# Fitting a nanobody to an acidic patch on an Imm33 protein

How does a binder grip a surface where carboxylates lie among aromatic rings? Covering a ring is usually favorable, but a carboxylate stripped of water needs polar partners in return. This is the problem posed by our target, a bacterial immunity protein containing an Imm33 domain.

Target sequence: MPKTFFRDASTFRPIAVGYGSCIATDRITVDGAKVGYLYRETPDSPSDSGWRFFAGDESDEYVENPGNFELYDVNTIANYDPLIASCLEASPGSAFLRVDGKFVREKSERPDN

Starting nanobody: QVQLVESGGGMVQPGGSLRLSCAASGFPFRFFAMSWVRRAPGKGPEWVSTIIQGGAIKYYADSVKGRFTISRDNAKNTLYLQMNSLKPEDTALYYCARQKAFSYGIDGIDYWGQGTQVTVSS

Modelled complex:
Amino acid sequence: MPKTFFRDASTFRPIAVGYGSCIATDRITVDGAKVGYLYRETPDSPSDSGWRFFAGDESDEYVENPGNFELYDVNTIANYDPLIASCLEASPGSAFLRVDGKFVREKSERPDN
Amino acid sequence: QVQLVESGGGMVQPGGSLRLSCAASGFPFRFFAMSWVRRAPGKGPEWVSTIIQGGAIKYYADSVKGRFTISRDNAKNTLYLQMNSLKPEDTALYYCARQKAFSYGIDGIDYWGQGTQVTVSS
């Protein structure tokens, strides 16, 4: 069954062009949730930005099902949530959490105790 | 920064058991398939086992099926490998590994831990 996307692609603007492709869950593009988590893995190909976008509320069962994801241009996800543009220059291995309307870098190291 | 820290290795007699742990931090652990990979002396890396994000599906190399059990605790950001009926050929440095999105096997690994040594000898 084809997916019904939350936003009409004819309304998209050039917010984050030239970053390449990414993966995002349907929570964002079908259900209209804002991005709550994003992380950058080592790109799979020259066209892949390495960025992976989640609403953050996806259950474990949701995220293990590939049918709940699609490939997009990064600019597409930026049209769903323009705030992600503030993160896009971060290197592979970076991850961000939305806290109080802003993205904060997830800690790279656990505090003791 | 992605961190994977293995523990639980040691020396054990053939037929013994060990449980390896991998503490994960710096990424949303529950969003990733995770693997164990081992490197025996003088050999290249050998994939051992993979567990998908929610743990519904587990894959094992033929050499360890029925003896090893992979598991994860997403609330504790921890990956485990229960190793039973250990054999001398299981002697290796065991690595915790994070898989890229929907990319499996050694070629799909983007981050490795430091490894924990398992030695099986009489």

Numbering runs sequentially along each chain, not by an antibody scheme. All structures here come from modelling, and the effects on binding are computed from them, not measured. Each mutant is compared with the parent sequence, meaning the best design so far.

## Contacts across the three loops

We begin with F27K in CDR1, replacing a ring that only grazes target E106. The mutant is a poorer predicted binder and is set aside. Lysine might seem a natural partner for glutamate, but no reliable pose emerges; perhaps the ring supports the loop's shape.

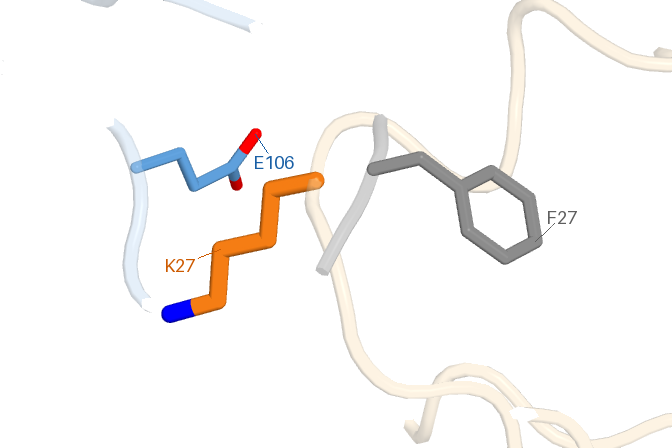
F27K laid onto the parent's pose near target E106, with the old side chain gray, the new one orange and target residues blue. Here and below, any dashes link polar atoms that lie close in one sampled model; the text follows the consensus of the predictions, so the two can differ.

In CDR2, I52L alters a side chain resting against target E64. The modelled interface improves, and L52 joins the parent sequence. Leucine meets the same glutamate, so the contacts do not explain the gain, though its different branching may fit more comfortably.

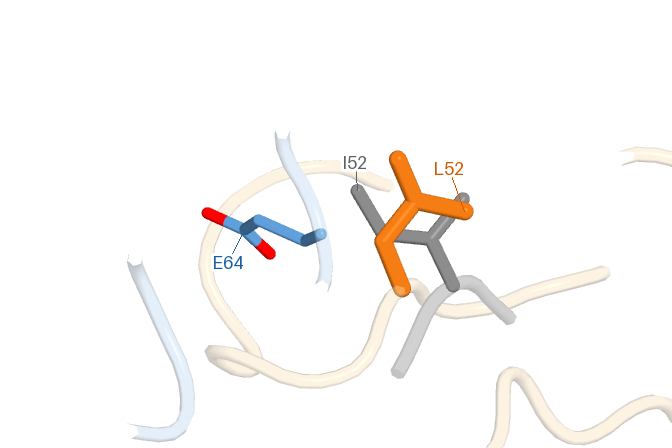
I52L beside target E64.

F102M replaces a CDR3 ring lying against target P66 and F69. This mutant is predicted to bind more weakly, so F102 stays. Methionine touches target I23 and F69 but loses P66. A flat ring probably covers this nonpolar patch better, and new CDR2 contacts with target E64 do not compensate.

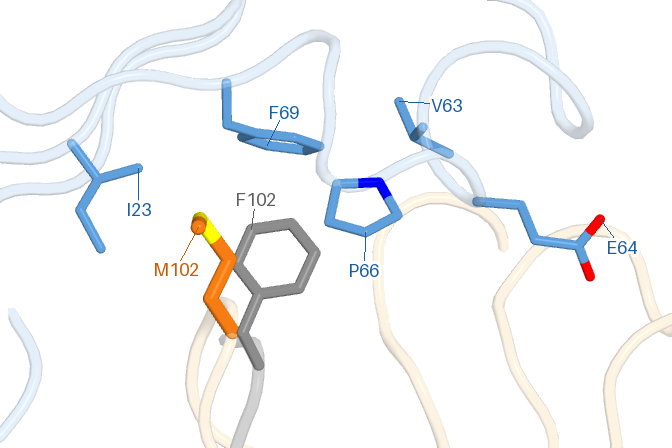
F102M with target I23, V63, E64, P66 and F69.

G54A adds a methyl group in CDR2, where glycine makes a backbone hydrogen bond to target E64. The result is a better predicted binder, and the change is kept. Alanine retains that bond and nestles against target D60, E61 and E64, while binder Q53 gains its own backbone bond to E64. The closer fit seems to outweigh a lost salt bridge between binder R30 and target D60.

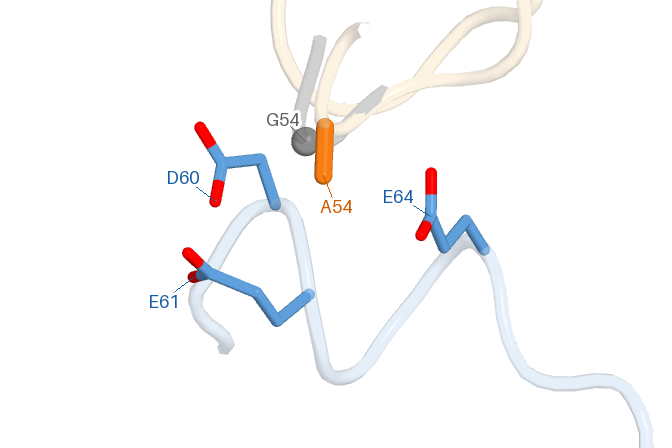
G54A with target D60, E61 and E64.

## The aromatic patch and the acidic helix

Binder F31, in CDR1, sits among target Y37, F54, G56, E58 and V63. With F31M, the modelled interface deteriorates sharply. The nanobody shifts, and methionine reaches only target F54, suggesting that a flexible chain cannot fill the space as the ring does.

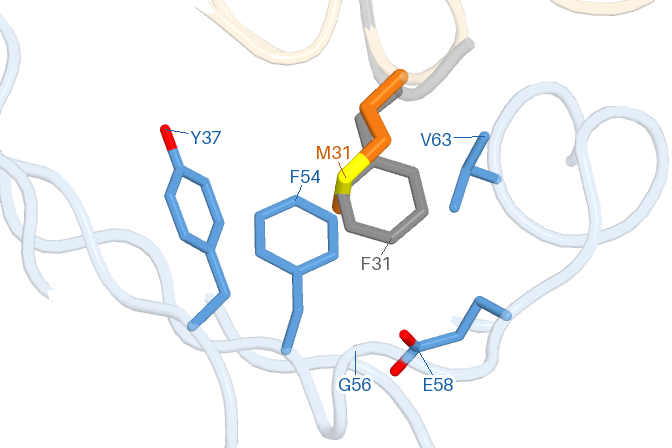
F31M with target Y37, F54, G56, E58 and V63.

The next mutant combines Q53R with the reversion A54G. In the parent sequence, both residues touch target D60 and E64 and bond to E64 through their backbones; Q53 also meets target V63, and A54 target E61. Predicted binding is far weaker, with no dependable pose. Losing the methyl probably costs something, and arginine may be too long despite its suitable charge, but its effect is not isolated.

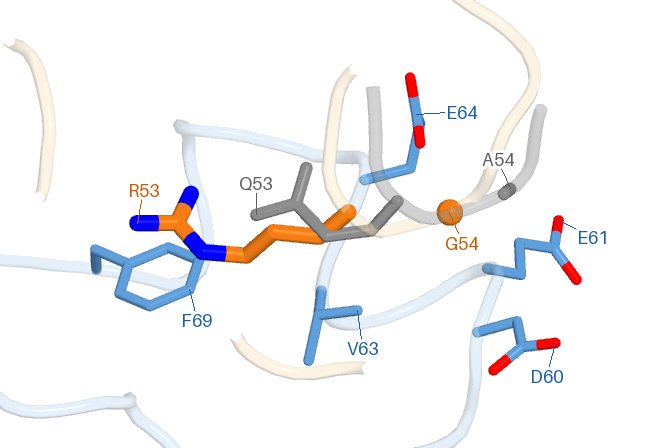
Q53R and A54G with target D60, E61, V63, E64 and F69.

P28I and Q53F together replace a CDR1 proline lying on target Y37 and the glutamine beside target D60, V63 and E64. This is a much poorer predicted binder, and its placement is uncertain. Either a loosened CDR1 or a crowded CDR2 could be responsible.

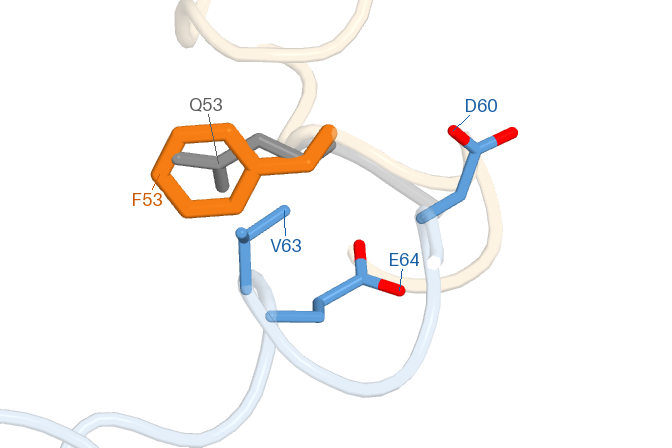
Q53F, from the double mutant, with target D60, V63 and E64.

Q53F alone changes that same contact with the target's acidic helix while leaving the proline intact. The modelled interface again deteriorates badly, leaving no trustworthy pose. This change is thus sufficient for a large loss, probably because a rigid nonpolar ring fits poorly between carboxylates. The effect of P28I remains unknown.

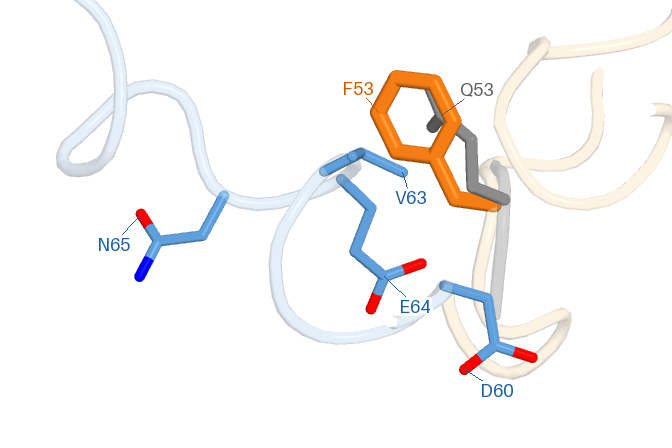
Q53F laid onto the parent's pose, with target D60, V63, E64 and N65.

At the base of CDR3, R98W replaces an arginine that just brushes target Y39. The mutant is predicted to bind far more weakly and cannot be placed reliably. So faint a contact hardly explains this; the arginine may instead help organize the binder's loops.

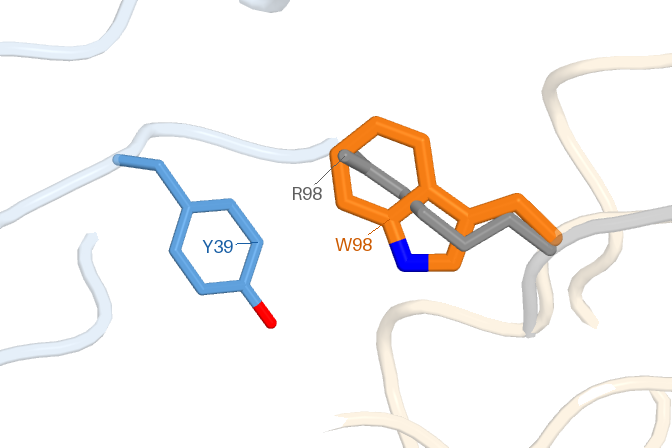
R98W laid onto the parent's pose near target Y39.

F31T puts a small polar residue in place of the ring that spans target Y37, F54, G56, E58 and V63. A much poorer predicted binder results, without a convincing pose. Threonine presumably offers too little nonpolar surface for this patch.

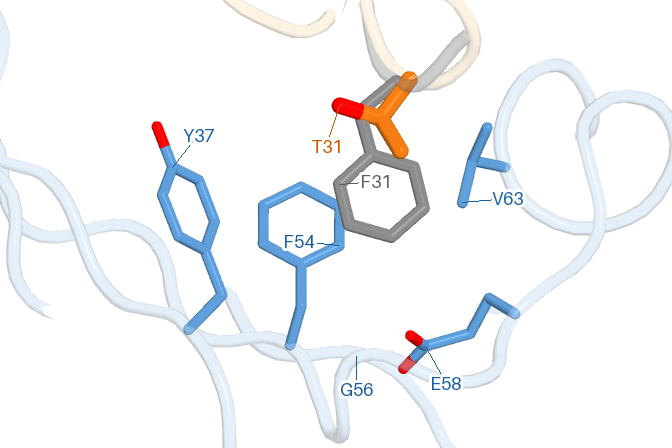
F31T laid onto the parent's pose, with target Y37, F54, G56, E58 and V63.

Q53F, at the acidic helix, is now paired with K100S in CDR3. The lysine lies along target E41 and T42, bonds to the T42 backbone and forms a salt bridge with target D44. The modelled interface deteriorates greatly, and no clear pose remains. Serine cannot make that salt bridge, but Q53F is so damaging alone that we cannot judge K100S. The parent sequence still carries just I52L and G54A.

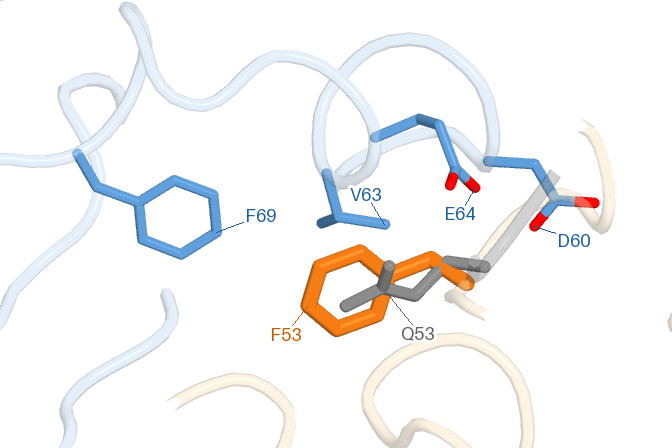
Q53F, from the mutant that includes K100S, with target D60, V63, E64 and F69.

## The flanks of CDR2 and CDR3

K58I in CDR2 and Y104H in CDR3 together change residues that have no consistent contact with the target. The mutant is predicted to bind more tightly and becomes the parent sequence. Neither new side chain makes a lasting contact either. However, the backbones of binder G55 and A56 now bond to target E64, and binder I57 leans against it, while binder A101 and Y111 lose contacts with target R52 and G93, respectively. An indirect adjustment of CDR2 is plausible, though neither change can be credited alone.

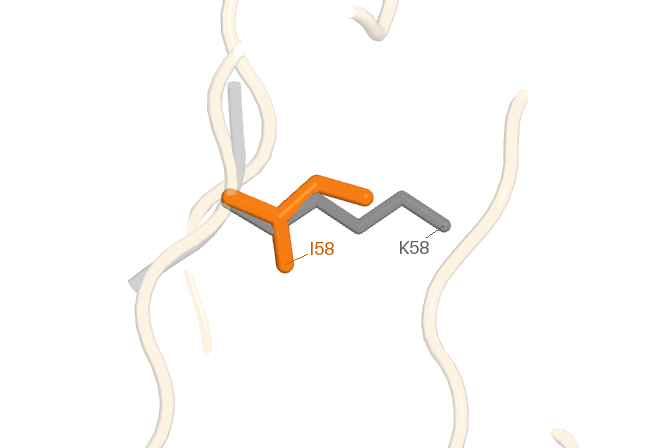
K58I, with no target residue close enough to draw.

## The face formed by CDR1 and CDR2

Q53Y brings a hydroxyl-bearing ring to the glutamine's place against target D60, V63 and E64. Predicted binding weakens greatly, and the pose is unresolved. Every mutant with arginine, phenylalanine or tyrosine here fares badly, which suggests limited room.

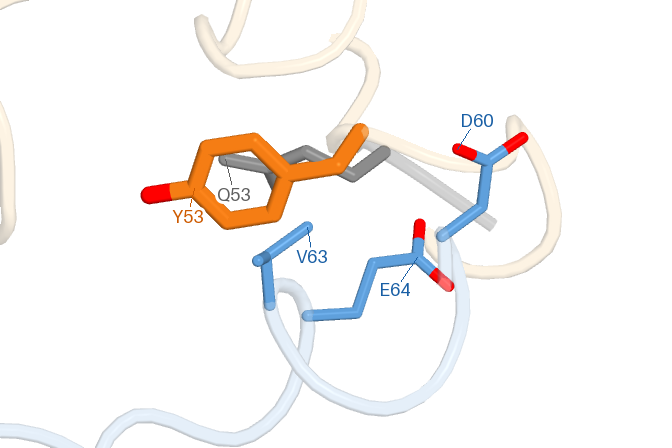
Q53Y with target D60, V63 and E64.

F31I offers a branched hydrocarbon to target Y37, F54, G56, E58 and V63, the ring's partners. It makes a far poorer predicted binder. Isoleucine keeps target Y37, F54 and V63, but the nanobody moves, and binder A56 loses its bond to target E64. Taken with methionine and threonine, this implies that the ring's size and shape matter as well as its nonpolar character.

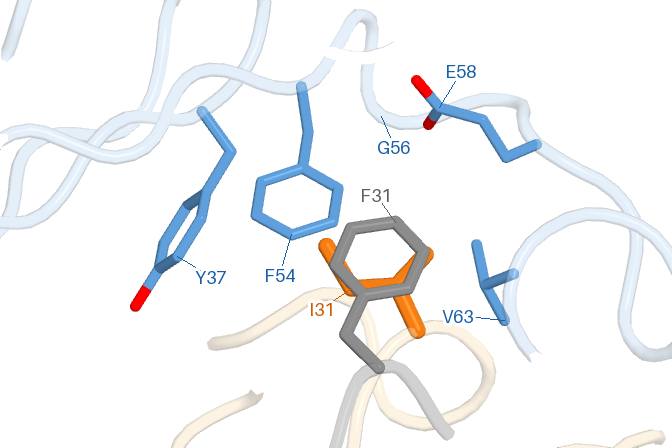
F31I with target Y37, F54, G56, E58 and V63.

R30E reverses the charge of a CDR1 residue that bonds to the backbones of target G56 and E58 and rests on target D60. The modelled interface deteriorates severely, with no credible pose. Glutamate cannot donate those hydrogen bonds and is probably repelled by this acidic stretch.

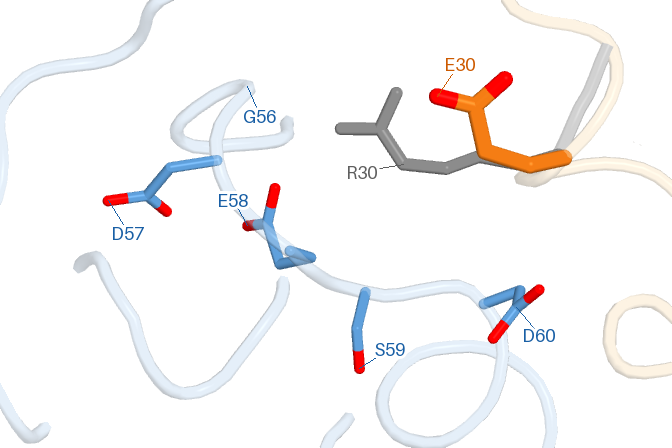
R30E laid onto the parent's pose, with target G56, D57, E58, S59 and D60.

F32S and L52D jointly replace the CDR1 ring on target Y39 and the CDR2 leucine on target E64. The mutant is predicted to bind much more weakly and finds no reliable placement. Lost aromatic packing and repulsion between carboxylates are both plausible causes, and we cannot separate them.

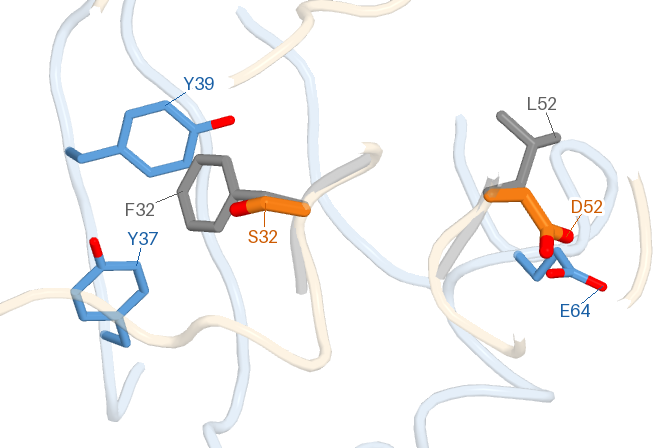
F32S and L52D laid onto the parent's pose, with target Y37, Y39 and E64.

L52I restores the starting residue where leucine meets target E64. This yields a much poorer predicted binder, so leucine stays. The pose shifts, leaving isoleucine in glancing contact with target Y37, A95 and E106, and binder F31 loses its hold on Y37. The penalty exceeds the earlier gain from I52L, suggesting that the intervening changes make leucine more important.

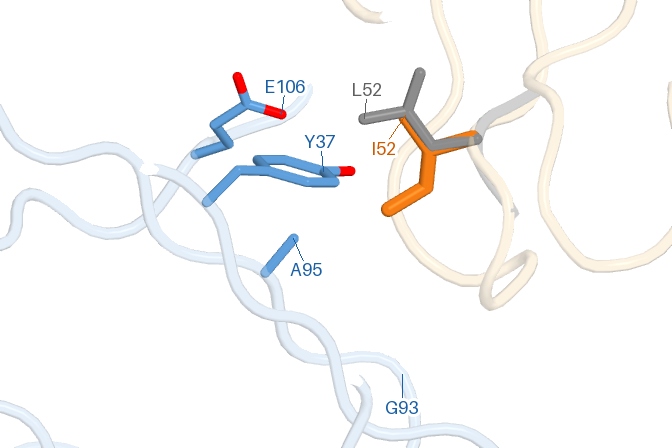
L52I with the parent binder laid onto the new pose, near target Y37, G93, A95 and E106.

A56K lengthens a CDR2 residue whose backbone bonds to target E64. Predicted binding is essentially unchanged, and the parent sequence keeps alanine. Lysine preserves the bond and adds a salt bridge to target E61, whose benefit may be cancelled by the cost of dehydrating and ordering a flexible side chain.

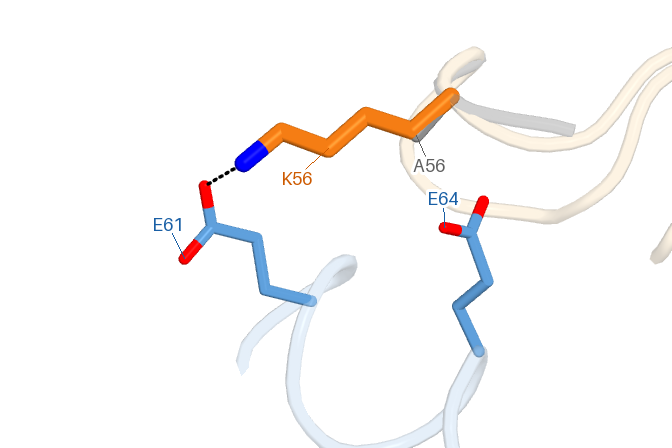
A56K with target E61 and E64.

## The interface as a whole

The best design carries I52L, G54A, K58I and Y104H. It is a far better predicted binder than the starting nanobody, and its interface is modelled with confidence.

Its sequence: QVQLVESGGGMVQPGGSLRLSCAASGFPFRFFAMSWVRRAPGKGPEWVSTILQAGAIIYYADSVKGRFTISRDNAKNTLYLQMNSLKPEDTALYYCARQKAFSHGIDGIDYWGQGTQVTVSS

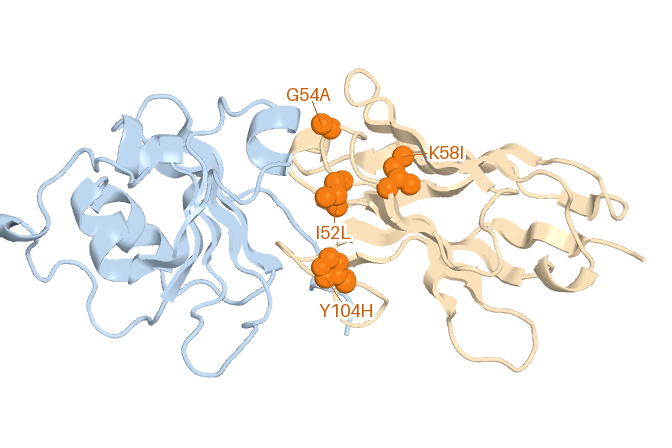
The final complex, with the target pale blue, the binder pale orange and side chains that differ from the start as orange spheres.

The predictions favor a CDR2 that cradles target E64 with backbone hydrogen bonds from binder positions 53 to 56, with leucine at 52, glutamine at 53 and alanine at 54. They also favor phenylalanine at binder position 31, against target Y37, F54 and V63, and at 102, against target P66 and F69. Binder R30 supplies hydrogen bond donors and positive charge beside the acidic loop. Binder P28, F32 and K100 keep their contacts, though none is tested alone.

The modelled results argue against bulky residues at binder position 53, nonaromatic replacements at 31 or 102, and negative charge at 30. They also counsel care with binder F27 and R98, whose light contacts understate the cost of the changes tried there. On this acidic surface, close fit and well-placed backbone donors appear to do more for predicted binding than added positive charge.